The surface of Protease I that this nanobody covers is mostly helical: two stretches of helix offer a mix of nonpolar and acidic side chains, with more acidic residues on the strands beside them. All structures and binding outcomes described here come from computational prediction, not from measurement.

Target sequence: MTTSLAHKRVAILATNGFEQSELFHPLNALKEANVKVDIISLEKGSIKGWDEDNWGESIKVDLTLQEAKSENYDALVLPGGLFNPDTLRTSNAAIAFIKDFFADEKQRPVAAVCHGPWLLIEAGIVKGRNLTSYPSIQTDLRNAGANWQDAQVLIDGQIITSRNPDDLPAFSEQIIKALSA

Starting nanobody, numbered sequentially along the chain: EVQLVESGGGLVQPGGSLRLSCAASGFNFGLYNMSWVRQAPGKGLEWVAVIGLFGRMIDYVDSVKGRFTISRDNAKKSLYLQMNSLRAEDTAVYYCARHLRFTLTPEEIERLVRGQGTLVTVSS

Backbone model:
């Protein structure tokens, strides 16, 4: 990439219980590409990650969903974990924020990893799409009308999906590539 | 099991060079920022250098800039430190460390996941 991405801004939407590598890897990768990244969440303060079988590292929230404006972002990243997407899928504000990325013709990237695609189900945008995810939720995606596949990374229009932390290098690389298009 | 195994230390004269290596296992190496930290005799840990996931973000403590070069090979799960123009003040045990945030506070440095270290002695 010869052109700077310094004018690009990405939202990572997460709450407590995010799989820590699934937030930190895309965050670090985007920062290395000179992309500005905001952590968007339900409340001010910090959110705490999950590390295998226990709580992990925390990260400061930059903006709440009430403060954030989806039009200010060039892409959206949805980390997994269990508590994180399980909580967010019950939030009307979180789902509305996600839906906004699909409500216009800009085709802004929306990337979801692991259980993050639960949020895409709630947003009502998976029917007819080729997606992957953590394998345990494949039936959820199929029941919502998606064509689930076991792949390291899948791209279907603006949607980028991956399965688990081992897929994160490919996942983050595709986000950066999509921002460069 | 996170394992970080440093090697390449030894006795060297001032002005000499050494190349340190760190072999990582038990975790996904490519997901972490990596650092070298050092501890001189009777002193606390000092952060020396950091390298980001793809090797594009790199920073050094001022005292080693221009003399030390950090690098990583994600395929080999390895971290390196090329140390040139060594000085007596560089004498320390050098540790390889992994971390999620690129920039660390002094408190975060003290609790880093790190290896056993490799001794570098710079003496006439």
């Amino acid at each position: 990439m010869t052109t700077s991405l310094a004018h690009k801004r990405v939202a990572i939407l997460a709450t407590n219980g995010f799989e820590q590598s699934e937030l930190f890897h895309p965050l670090n990768a985007l920062k290395e590409a000179n992309v500005k990244v905001d952590i968007i969440s339900l409340e001010k303060g910090s959110i705490k990650g999950w590390d295998e079988d226990n709580w992990g590292e925390s990260i400061k929230v930059d903006l709440t969903l009430q403060e954030a404006k989806s039009e200010n972002y060039d892409a959206l990243v949805l980390p997994g974990g269990l508590f994180n997407p399980d909580t967010l899928r019950t939030s009307n504000a979180a789902i509305a924020f996600i839906k906004d990325f699909f409500a216009d013709e800009k085709q802004r990237p929306v990337a979801a990893v692991c259980h993050g695609p639960w949020l895409l189900i709630e947003a009502g945008i998976v029917k007819g799409r080729n997606l992957t995810s953590y394998p345990s939720i494949q039936t959820d995606l199929r029941n919502a009308g998606a064509n689930w596949q076991d792949a390291q990374v899948l791209i279907d229009g603006q949607i980028i999906t991956s399965r688990n932390p081992d897929d994160l290098p490919a996942f983050s690389e595709q986000i950066i590539k999509a921002l460069s298009a | 099991e996170v394992q970080l195994v440093e090697s390449g230390g030894g006795l060297v004269q001032p002005g000499g060079s050494l190349r340190l290596s760190c072999a990582a296992s038990g975790f996904n190496f490519g997901l972490y920022n990596m650092s070298w930290v050092r501890q001189a005799p009777g002193k606390g840990l000092e952060w020396v250098a950091v390298i980001g996931l793809f090797g594009r973000m790199i920073d050094y403590v001022d005292s080693v800039k221009g003399r030390f070069t950090i690098s990583r090979d994600n395929a080999k799960k390895s971290l390196y430190l090329q140390m040139n123009s060594l000085r007596a003040e560089d004498t320390a045990v050098y540790y390889c460390a992994r971390h999620l945030r690129f920039t660390l506070t002094p408190e975060e440095i003290e609790r880093l996941v790190r290896g056993q270290g490799t001794l570098v002695t710079v003496s006439s």

At the start, binder CDR1 reaches target H25, D166 and L168, the CDR2 backbone forms hydrogen bonds with target E32, and CDR3 spans target Q20, F24, N28, E57 and S58. Each trial mutates the reference, meaning the best binder design so far, and mutations carry forward only when they improve on it.

Trial 1 makes L100Y in CDR3, where the leucine rests against target Q20, F24 and E57 and has a backbone hydrogen bond to target N28. In silico, the variant's affinity declines relative to the reference. The tyrosine keeps that bond and reaches target S21 but leaves E57, which may be a poor trade.

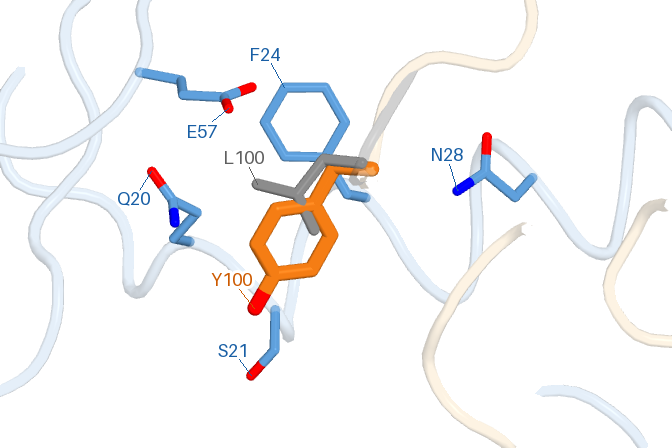
L100Y beside target Q20, S21, F24, N28 and E57, with the old side chain gray, the new one orange and target residues blue. Dashes in these pictures mark polar contacts in a single prediction; the discussion ignores those that don't recur across predictions.

Trial 2 makes G52A in CDR2, at a glycine that only grazes target E32. Under G52A, the interface is predicted to become neither stronger nor weaker. The alanine meets E32 and binder R101 gains contact with target F24, but neither seems to add much.

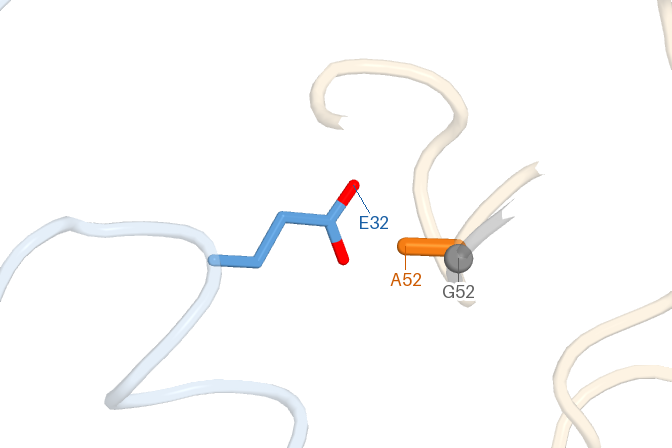
G52A beside target E32.

Trial 3 makes N33L in CDR1, where the asparagine scarcely reaches target N28. It seems from the model that this variant binds more strongly, and it becomes the reference. The leucine settles against target N28, and binder R101 meets target F24. Since that second contact brought no benefit in trial 2, the leucine's closer fit is the likelier cause.

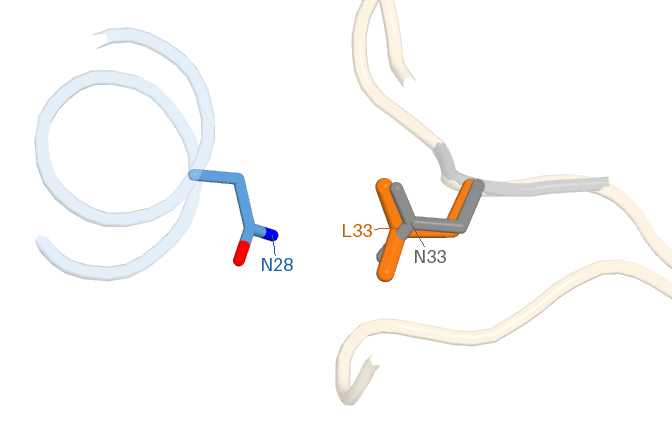
N33L beside target N28.

Trial 4 makes L100Y with L33 in place, replacing a leucine that still contacts target Q20, F24 and E57. Computed affinity declines relative to the reference. The tyrosine now hydrogen-bonds to Q20 but again loses E57, and the new bond apparently does not compensate.

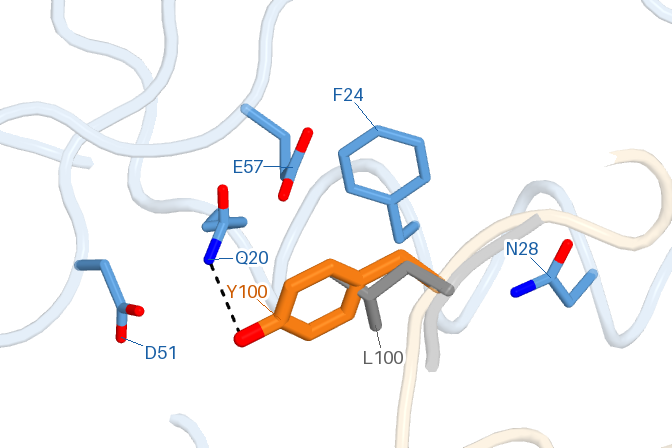
L100Y with target Q20, F24, N28, D51 and E57.

Trial 5 makes Y32F/L100H, changing the same leucine and a CDR1 tyrosine that brushes target Q20. Under this pair, the interface is expected to weaken. H100 hydrogen-bonds to Q20 but lacks target E57, F32 has no lasting contact, and binder R101 leaves target F24. This resembles trial 4, though either mutation could be responsible.

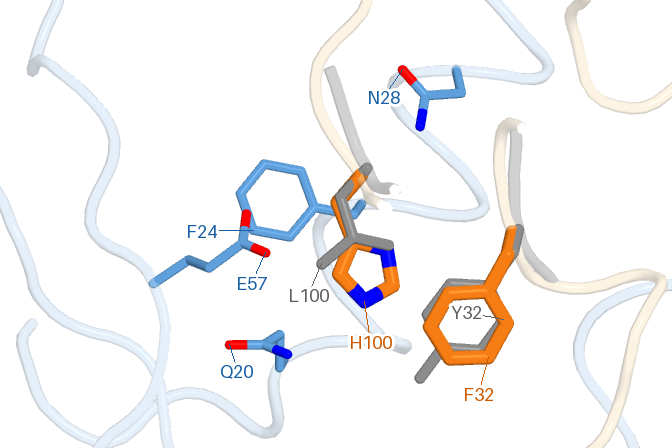
Y32F/L100H with target Q20, F24, N28 and E57.

Trial 6 makes L53I in CDR2, where the leucine lies on target H25, N28 and A29 and bonds through its backbone to target E32. The modelled variant seems to bind about as strongly as the reference. Isoleucine keeps all these contacts while those of binder L31 and F54 shift, suggesting that either aliphatic shape fits.

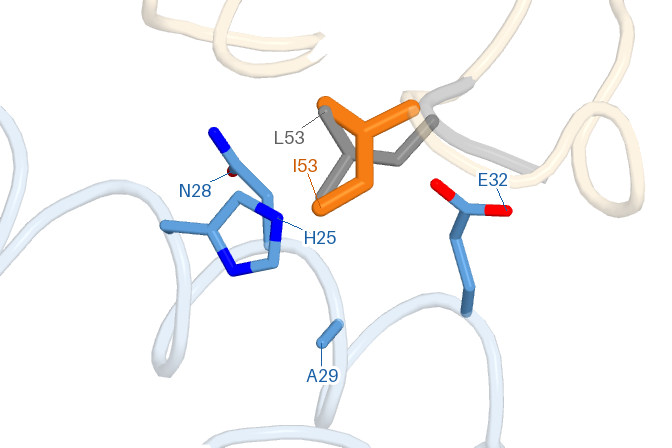
L53I with target H25, N28, A29 and E32.

Trial 7 makes G52Y at the glycine bordering target E32. In silico, affinity is on par with the reference. The ring lies against E32, so there appears to be room here but little reward for filling it.

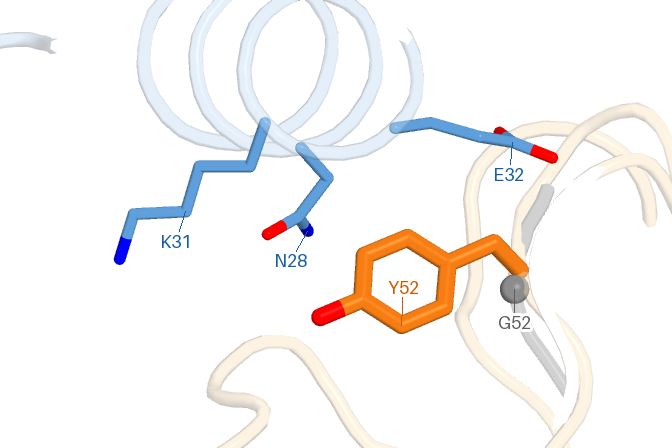
G52Y with target N28, K31 and E32.

Trial 8 makes L31F/G55A. In CDR1, L31 contacts target H25, P165, L168 and P169, while in CDR2 the G55 backbone bonds to target E32. The predicted interface becomes neither stronger nor weaker. F31 adds target S21, but binder positions 55 and 57 lose their bonds to E32, and binder N28 loses its bond to target D166. Gains and losses may cancel.

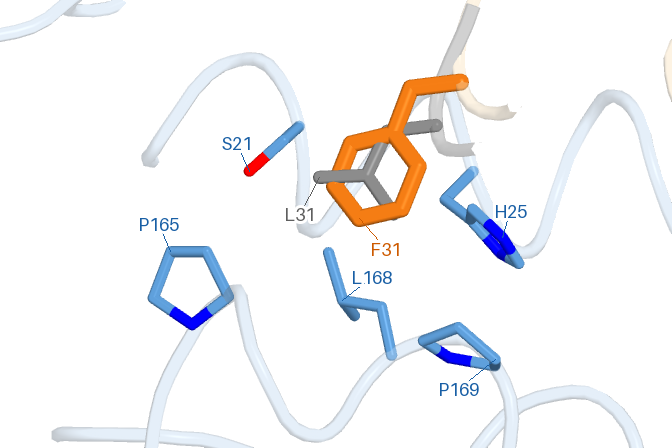
L31F with target S21, H25, P165, L168 and P169.

Trial 9 makes Y32F/G52F/L100F, replacing two residues in marginal contact with target Q20 and E32, respectively, and the leucine on target Q20, F24 and E57. The variant seems, by prediction, to bind about as strongly as the reference. F100 keeps E57 and adds target S21, and F52 meets target N28 and E32. These gains may be offset as F32 disengages and binder R101 loses its salt bridge to E57.

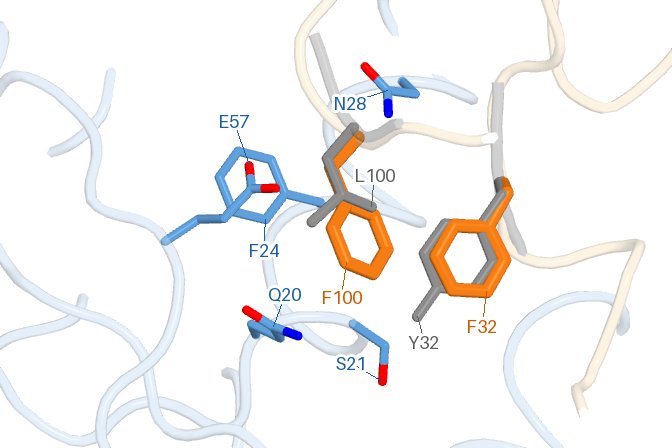
Y32F/L100F with target Q20, S21, F24, N28 and E57.

Trial 10 makes N28I/L33Q/G55S. Binder N28, in CDR1, hydrogen-bonds to target D166, L33 sits against target N28, and G55 bonds to target E32. In silico, affinity falls below that of the reference. S55 keeps its backbone bond, but I28 meets D166 without a hydrogen bond and Q33 hardly reaches target N28. Either loss could explain the decline.

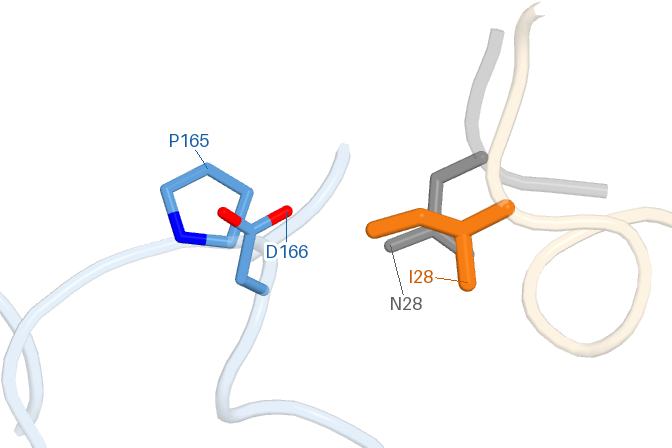
N28I with target P165 and D166.

Trial 11 makes M57N/R101Y. M57 in CDR2 contacts target E32, while R101 in CDR3 touches target F24, bonds to the target S58 backbone and forms a salt bridge with target E57. Under this pair, the interface is predicted to weaken. Only the salt bridge disappears, which may matter when nothing replaces it, but the mutations are not tested apart.

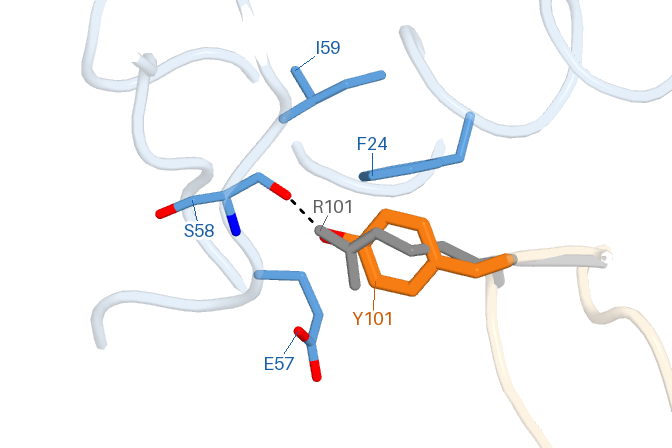
R101Y with target F24, E57, S58 and I59.

Trial 12 makes G30L/G52D, at CDR1 and CDR2 glycines that skim target H25 and E32, respectively. It seems from the model that the variant binds far less strongly than the reference. No reliable bound arrangement emerges, so contacts cannot explain why. Repulsion between D52 and E32 is plausible, as is a need for glycine at position 30.

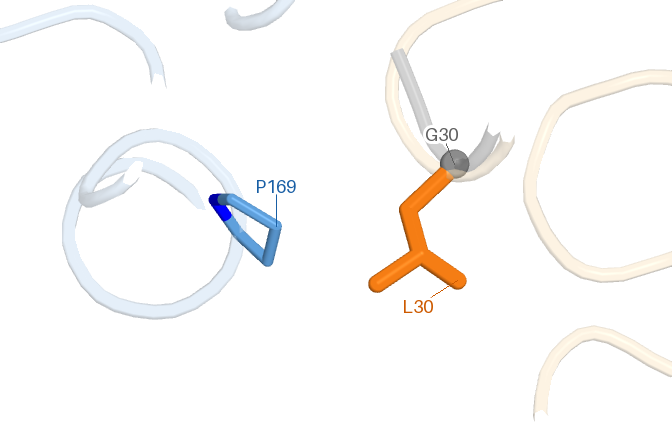
G30L near target P169, with the variant laid onto the earlier design's pose.

Trial 13 makes G52H alone, again at the edge of target E32. Computed affinity declines relative to the reference. The histidine contacts target N28 and E32, while binder L31 loses target P165. Because tyrosine is tolerated here, histidine's more polar ring is a likelier cause than its size.

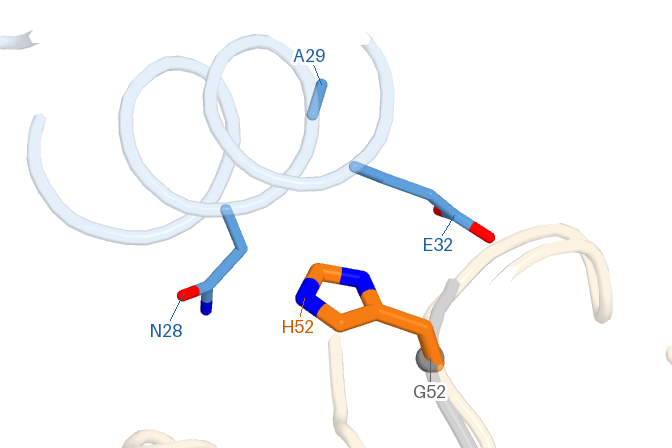
G52H with target N28, A29 and E32.

Trial 14 makes L53V/L100Y/R101L. L53 lies on target H25, N28 and A29, while L100 and R101 together cover target Q20, F24, E57 and S58. Under these mutations, the interface is predicted to strengthen, and all three enter the reference. Y100 now bonds to Q20 while retaining E57, although L101 gives up the salt bridge and only grazes F24. V53 keeps its contacts, and binder F54 gains target H25, P169 and S172. The tyrosine's value evidently depends on context, perhaps because removing the arginine frees access to E57.

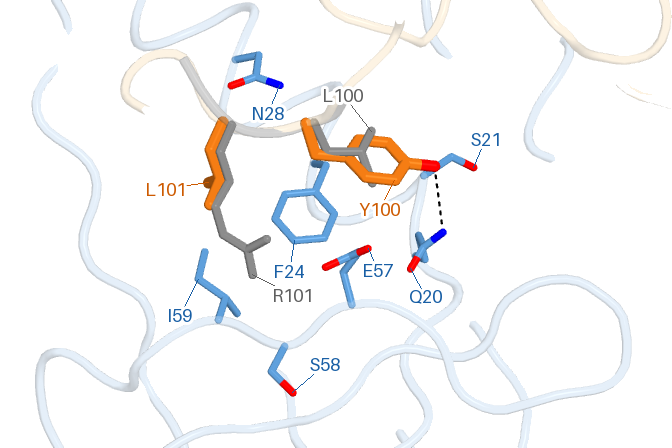
L100Y/R101L with target Q20, F24, E57, S58 and I59.

Trial 15 makes L31T/L101W/F102L. L31 contacts target H25, P165, L168 and P169, L101 brushes target F24, and F102 in CDR3 covers target N28 and E32. The modelled variant seems to bind far less strongly than the reference. W101 reaches target F24, S58 and I59, but T31 holds only target S21 and H25, and L102 merely skims target K31. The contact lost on both helices probably outweighs the tryptophan's gain.

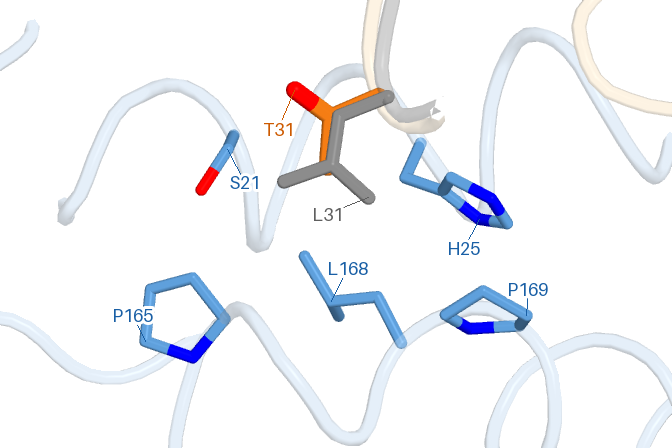
L31T with target S21, H25, P165, L168 and P169.

Trial 16 makes F54R/G55A in CDR2. F54 nestles among target H25, A29, P169, S172 and E173, and both binder residues bond through the backbone to target E32. In silico, affinity drops far below that of the reference, and the model cannot place the binder reliably. G55A was tolerated alongside L31F, so suspicion falls on exchanging a well-seated ring for a charge.

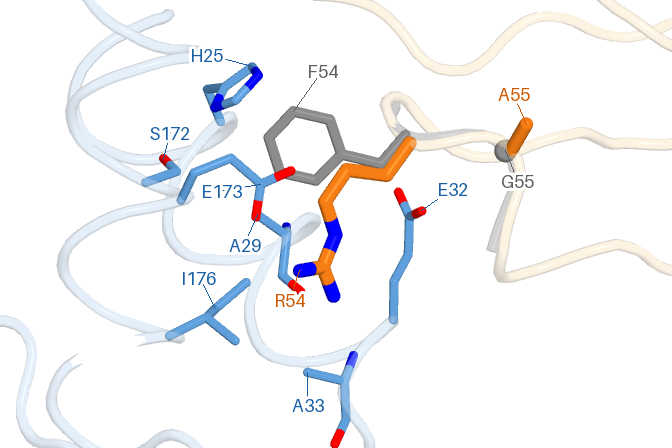
F54R/G55A laid onto the earlier design's pose, near target H25, A29, E32, S172 and E173.

Trial 17 makes L33I/F54Y/G55R, changing the same CDR2 pair and the leucine against target N28. The interface is expected to become far weaker. Yet I33 and R55 keep their contacts, and Y54 hydrogen-bonds to the backbone of target P169 and E173, while binder V53 loses target A29. These contacts do not explain so large a drop, though burying a hydroxyl or losing glycine's flexibility could contribute.

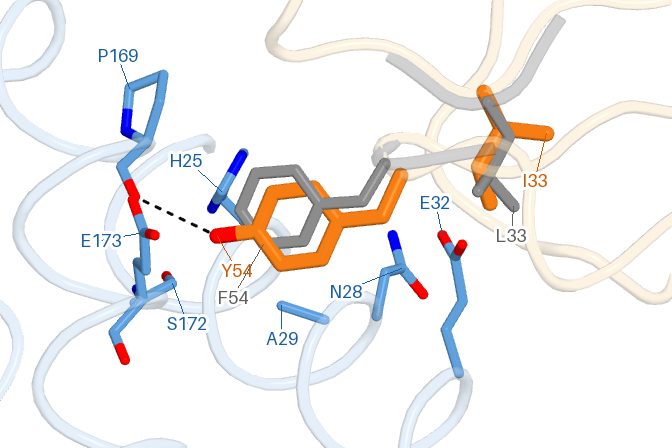
L33I/F54Y with target H25, N28, A29, E32, P169 and E173.

Trial 18 makes L31N/E110G. L31 rests on target H25, P165, L168 and P169, whereas E110 in CDR3 has no persistent contact. It seems from the model that the variant binds more strongly, and it becomes the reference. N31 keeps H25 and L168 and hydrogen-bonds to the P165 backbone. Binder Y32 takes over the bond to target Q20 from Y100, and binder R98 forms a salt bridge with target D51. G110 stays off the target, but removing its charge may help against an acidic surface, so neither mutation can take sole credit.

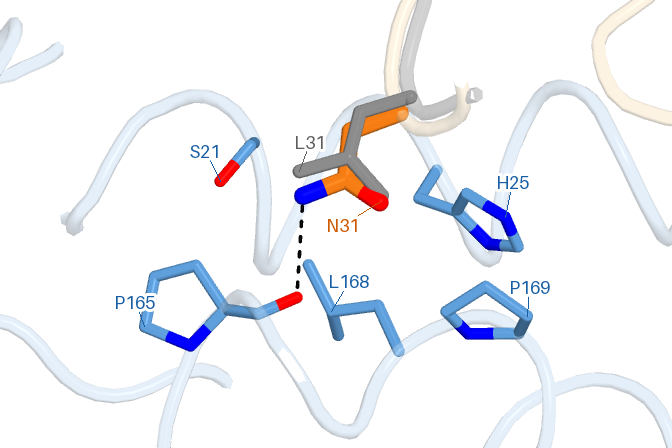
L31N with target S21, H25, P165, L168 and P169.

The best design overall carries L31N/N33L/L53V/L100Y/R101L/E110G and is predicted to bind far more strongly than the start, with a confidently modelled interface.

Final sequence: EVQLVESGGGLVQPGGSLRLSCAASGFNFGNYLMSWVRQAPGKGLEWVAVIGVFGRMIDYVDSVKGRFTISRDNAKKSLYLQMNSLRAEDTAVYYCARHYLFTLTPEEIGRLVRGQGTLVTVSS

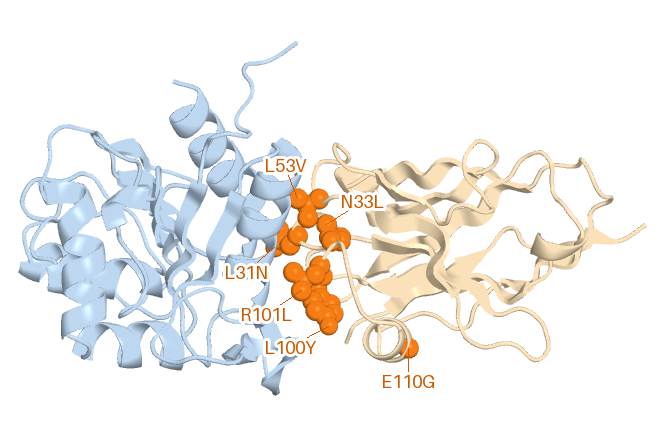
The final complex, with the target pale blue, the binder pale orange and side chains that differ from the start as orange spheres.

The predictions favor a binder that fits nonpolar side chains against the helices and supplies partners for the polar groups around them. In CDR1, that means leucine at 33 against target N28, the only gain traced to a single mutation, with binder N28, N31 and Y32 hydrogen-bonding to target D166, the P165 backbone and Q20. In CDR2, they favor an aliphatic residue at 53, phenylalanine at 54 between the helices, and a backbone, including G55, that bonds to target E32. In CDR3, they favor Y100 with L101 over target F24, a pairing that arrived together with V53, along with F102 across target N28, K31 and E32, and R98 opposite target D51.

They disfavor tyrosine at binder position 100 on its own and histidine at 52. On the less direct evidence of combined mutations, they also argue against replacing F54, shrinking F102, placing threonine at 31, or pairing leucine at 30 with aspartate at 52. Added contacts alone are a poor guide to predicted binding, so each should be weighed against those it displaces.